Side-chain edits in a nanobody against a Corynebacterium secreted protein

A leucine in a loop of this Corynebacterium secreted protein gave the binding site its character, with side chains from the nanobody's CDR1 and CDR3 gathered around it. All structures and binding effects here were computed, so they are presumably reasonable guesses, but none was measured.

Target sequence: MKKTIALCTSALFASATLVGCGSSSEWDGAWSGDVTPTESGQPHGAATLTIDGGDCSWELTEPTGETNDARCEQDDEEFKLADPLSGRDLEYKGQINGDTLTMTPDNDRAEKIGVMVLTRTTDEEN

Starting nanobody: EVQLVESGGGLVQAGGSLRLFCAASGFIYNNAESAWLRQAPGKRREWVATIAGDDSISYADSVKDRFTISRDNAKNTVSLQMNSLKPEDTAIYFCARRGEVLLGGYPVPTIYWGQGTQVTVSS

Computed backbone of the complex, before any changes:
Amino acid sequence: MKKTIALCTSALFASATLVGCGSSSEWDGAWSGDVTPTESGQPHGAATLTIDGGDCSWELTEPTGETNDARCEQDDEEFKLADPLSGRDLEYKGQINGDTLTMTPDNDRAEKIGVMVLTRTTDEEN
Amino acid sequence: EVQLVESGGGLVQAGGSLRLFCAASGFIYNNAESAWLRQAPGKRREWVATIAGDDSISYADSVKDRFTISRDNAKNTVSLQMNSLKPEDTAIYFCARRGEVLLGGYPVPTIYWGQGTQVTVSS
Repeated sequence: MKKTIALCTSALFASATLVGCGSSSEWDGAWSGDVTPTESGQPHGAATLTIDGGDCSWELTEPTGETNDARCEQDDEEFKLADPLSGRDLEYKGQINGDTLTMTPDNDRAEKIGVMVLTRTTDEEN
Repeated sequence: EVQLVESGGGLVQAGGSLRLFCAASGFIYNNAESAWLRQAPGKRREWVATIAGDDSISYADSVKDRFTISRDNAKNTVSLQMNSLKPEDTAIYFCARRGEVLLGGYPVPTIYWGQGTQVTVSS
């Protein structure tokens, strides 16, 4: 069960140095940080988001400390994170500013989770 | 305290059927959203099926038309009927239920998990 796609050819007509399919994008990497519920004063959770080209996964840590992971889809700034329990999409808009990725809810299910403010993870810890 | 205990796993030939059961104890809600997920060796846990509080049901594409989730609120059990099993269905199957727990007196969402039951489908 593995679909493996070779790097695609250059997309721009006039330049062979253009960004190609399968190149690293600004979204690629590991991101982790705080999940702030939409209602103020509510307990916070945490999330991680891992993007590696065509692969996306995420992990939600509830305020209780319970951690659950699922798949996601990333298409530019549009994210669809699967709810670990229901499999339904939590839709988010992502915005990068420096090493910070802010994930803003874009549907009712994501609103119930809250805003994610994630920081890029640069290196593995030993 | 809430516990979820899966049962009904085992070894079955391809094309066969199994029925899994998830028994809940320690009462929180009779109709809480409940789900089955599975984890094959070396793979991440994969969502399989969900039955919501209003009894609406959803399935992962890979099991649609072969698996049926059902709930018996009187017995506080959730079941998964698995038909036309394939070797690819081999996994540990977990039941899960959405709930709440008090954290400093405040209700916060949580998911309760069972410990899993092994399903092995031989070719």

Numbering runs sequentially along each chain, with no antibody scheme, making that leucine target L85. Each design was made from, and compared with, the best so far, called the parent sequence.

The first edit was V108T in CDR3, where the valine lay against target P43 and P63. The variant was predicted to bind about as tightly as the parent sequence and was not kept. Threonine held P63 but lost P43, a contact that seemed dispensable in this background.

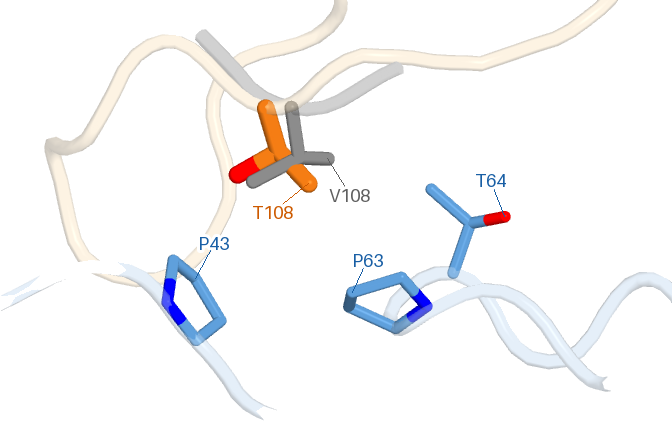
V108T beside target P43, P63 and T64, with the old side chain gray, the new one orange and target residues blue. In every panel, a dashed line is a polar contact in that particular model; the discussion ignores those that don't recur across predictions.

Y106N replaced a CDR3 tyrosine resting on target P43. Modelled affinity stayed about level, and the parent sequence stood. Asparagine only grazed target G41, suggesting that the ring's packing had contributed little.

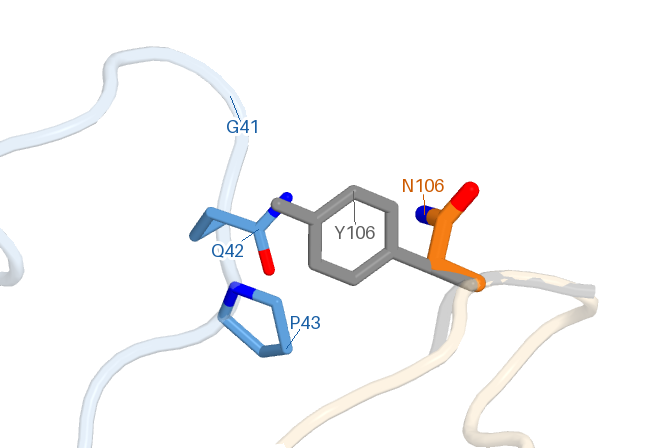
Y106N with target G41, Q42 and P43.

P109K changed a CDR3 proline that just brushed target E62. Set against the parent sequence, it was a roughly equivalent binder in the prediction and was left aside. Lysine also only brushed E62, so the opposite charges apparently made no useful pair.

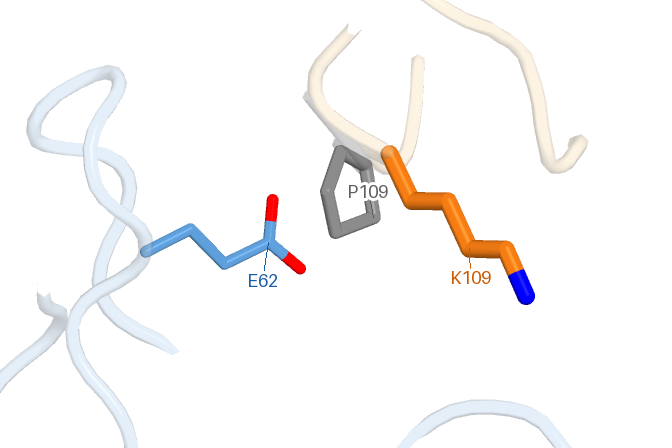
P109K near target E62.

Next came V101T, at a CDR3 valine packed against target T64. It made little difference to computed binding, and valine stayed. The similarly shaped but more polar threonine scarcely reached T64, so that contact was probably a minor one.

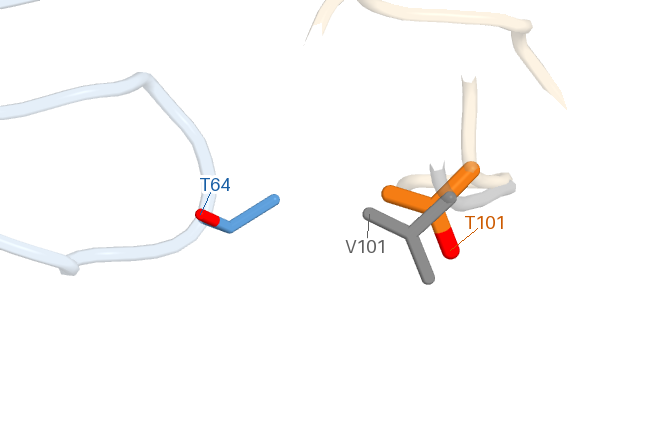
V101T beside target T64.

R98M replaced the CDR3 arginine that formed a salt bridge with target D83 and lay against L85. With this edit, predicted affinity fell, and the design was dropped. The binder could not be placed with confidence. Methionine is long and flexible but uncharged, making the lost salt bridge a likely cause.

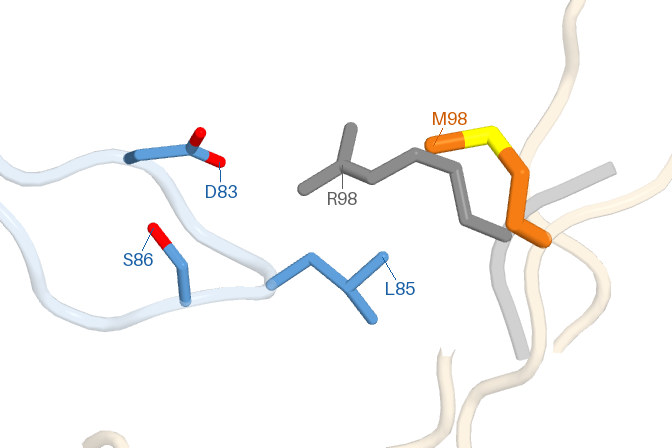
R98M with target D83, L85 and S86.

R98Y put an aromatic ring in place of the same arginine, beside target D83 and L85. It rendered the binder less potent in the prediction, so arginine remained. Again there was no reliable pose to inspect, but both replacements suggested that bulk could not stand in for the positive charge.

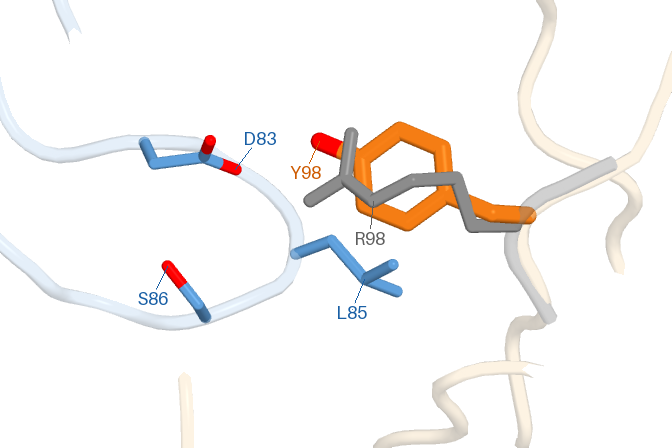
The R98Y variant laid onto the earlier design's pose, with target D83, L85 and S86.

A52D altered a CDR2 alanine that had no consistent contact with the target. The variant was predicted to bind more tightly and became the parent sequence. Aspartate formed a salt bridge with target R88, probably gaining an attraction that alanine's methyl group could not offer.

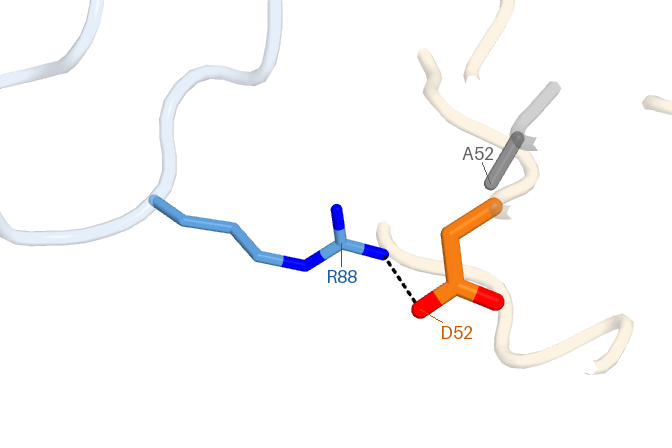
A52D beside target R88.

L103G removed a CDR3 side chain that, in the new parent sequence, sat against target P43 and P63. Expected affinity sank, and leucine was retained. Glycine just grazed target E39, and the pose shifted. Binder E33 and D52 paired with target R109, but E33 also approached the like-charged target D83. Binder T50 lost its hydrogen bond to the target S86 backbone, and binder V108 left target P43. The leucine had probably helped hold the nanobody in register.

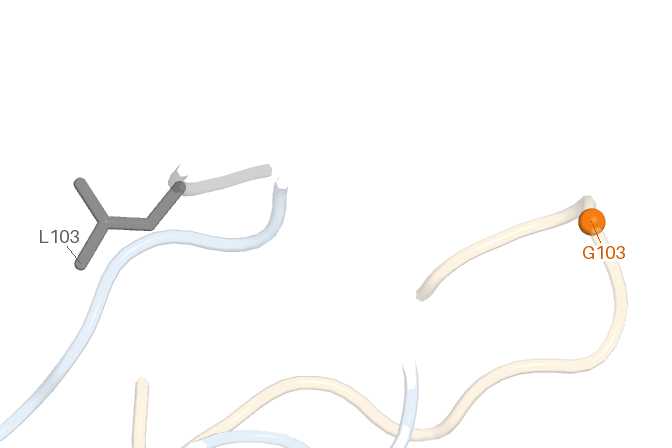
L103G, with the old binder laid onto the new pose.

T110S trimmed a CDR3 threonine in glancing contact with target E62 and E66. Compared with the parent sequence, it was modelled as an about equally strong binder and was not adopted. Serine made a hydrogen bond to E66, perhaps worth little more than the bonds to water it replaced.

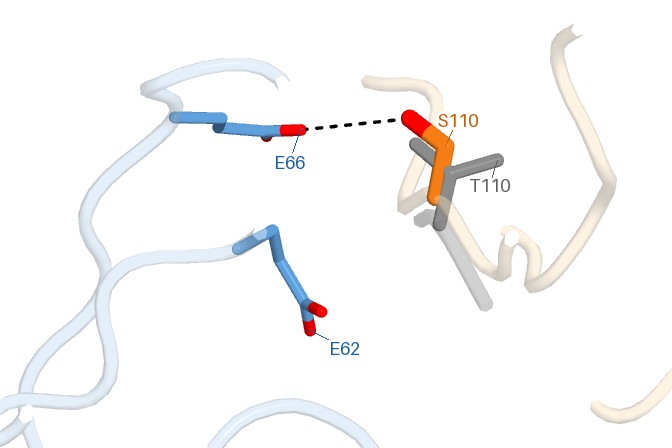
T110S with target E62 and E66.

V108T then returned on the A52D background, where the valine still lay against target P43 and P63. It hurt predicted binding and was discarded. Threonine again kept only P63. A hydroxyl may suit these nonpolar rings less well than a methyl, but the contacts did not explain why the cost appeared only now.

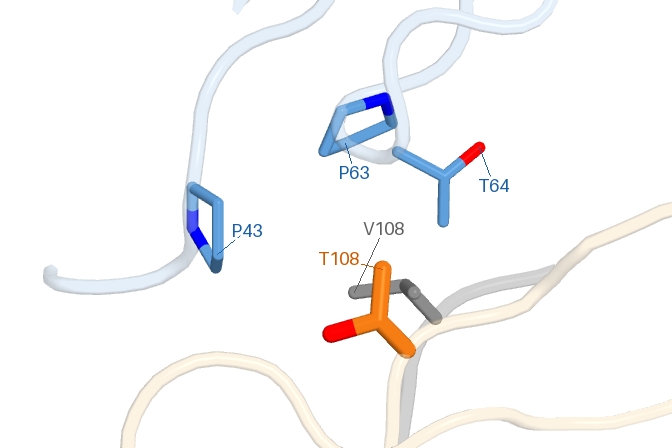
V108T with target P43, P63 and T64.

G104N added a side chain at a CDR3 glycine with no lasting target contact. Computed affinity climbed, and the edit joined A52D in the parent sequence. Asparagine made no lasting contact either, but binder P109 now settled against target E62. The benefit was plausibly indirect, through the shape of the loop.

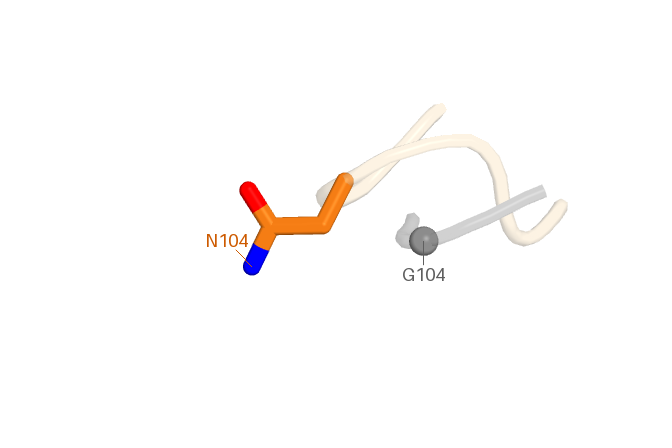
Close-up of the G104N edit.

P109K was made again, with the proline now packed against target E62. It left the binder less potent in the prediction, so proline stayed. Lysine only skimmed E62. Binder T110 moved its hydrogen bond from target E66 to E62, while binder W113 gained one to E66. Unlike before, the proline had packing to lose, which may explain the different outcome.

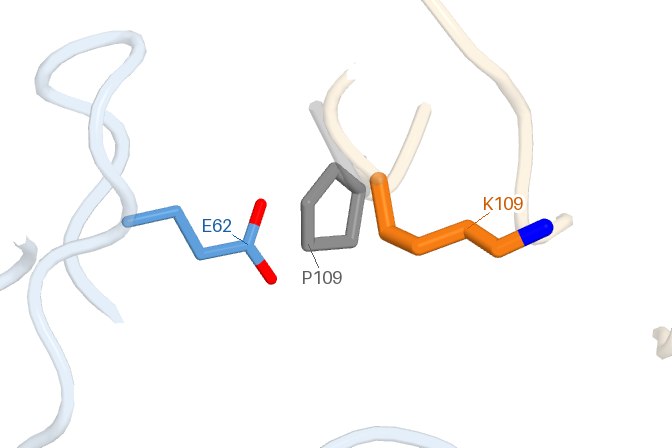
P109K beside target E62.

V108L lengthened the CDR3 side chain lying on target P43 and P63. The variant was predicted to bind far less tightly than the parent sequence and was rejected. Leucine kept both prolines and reached target T64, while binder W47 and W113 gained hydrogen bonds to the target's L85 backbone and E66, respectively. However, binder Y106 came off target P43, and binder P109 off target E62. The larger residue may have unsettled its own loop, although the contacts hardly accounted for so large a drop.

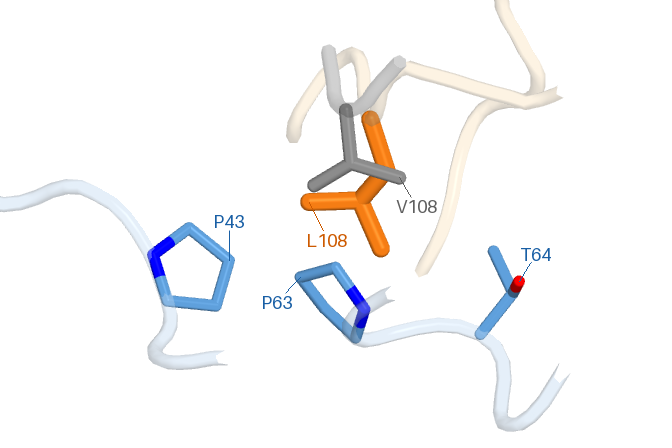
V108L with target P43, P63 and T64.

S58G removed a CDR2 serine side chain at a position hydrogen-bonded to target R88. Modelled affinity rose above that of the parent sequence, and the edit was carried forward. Glycine scarcely met R88, while binder I111 gained packing against target P84. A smaller, more flexible residue may have let the interface settle enough to outweigh the lost bond.

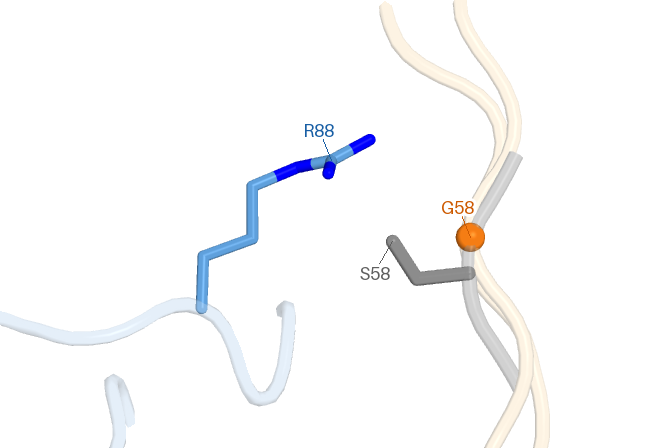
S58G near target R88.

L103M exchanged the CDR3 leucine, by now resting on target P63, for an unbranched side chain. Against the parent sequence, it was a weaker binder in the prediction and was not kept. Methionine lay on target P63 and T64, and binder W113 gained a hydrogen bond to target E66, but binder I111 lost target P84. Together with L103G, this suggested that leucine's particular shape mattered.

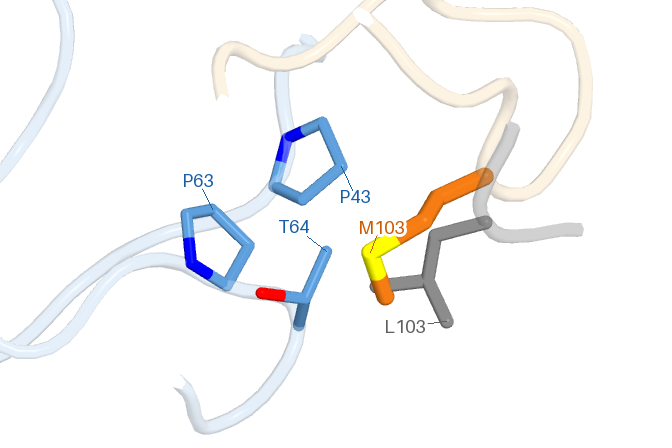
L103M with target P43, P63 and T64.

The best design overall was A52D+S58G+G104N. It was predicted to bind far better than the starting nanobody, and its interface was modelled with confidence.

Final sequence: EVQLVESGGGLVQAGGSLRLFCAASGFIYNNAESAWLRQAPGKRREWVATIDGDDSIGYADSVKDRFTISRDNAKNTVSLQMNSLKPEDTAIYFCARRGEVLLNGYPVPTIYWGQGTQVTVSS

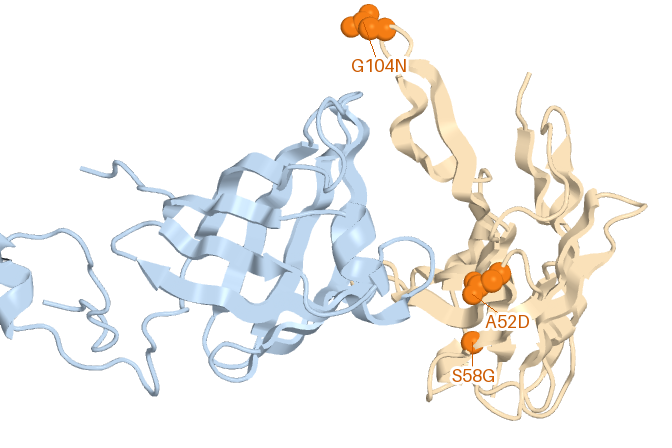
The whole final complex, with the target pale blue, the binder pale orange and side chains that differ from the start as orange spheres.

The predictions favored a binder that surrounded target L85, here with E33, A35, R98 and I111, and held the adjoining S86 backbone through hydrogen bonds from its own W47 and T50. They also favored complementary charges, with binder R98 facing target D83 and binder D52 facing target R88. Framework R44 paired with target D69, though no edit tested it.

Along CDR3, the preference was for closely fitted nonpolar side chains: binder L103 on target P63, binder V108 on target P43 and P63, and binder P109 against target E62. Binder T110 and the I111 backbone supplied hydrogen bonds to target E66. Glycine at binder position 58 and asparagine at 104 were preferred despite little or no direct contact, while positions 101, 106 and 110 tolerated the polar replacements tried. The changes to avoid, by these predictions, were removing the charge at 98, stripping or reshaping the leucine at 103, enlarging 108 and, in the improved backgrounds, placing threonine at 108 or lysine at 109.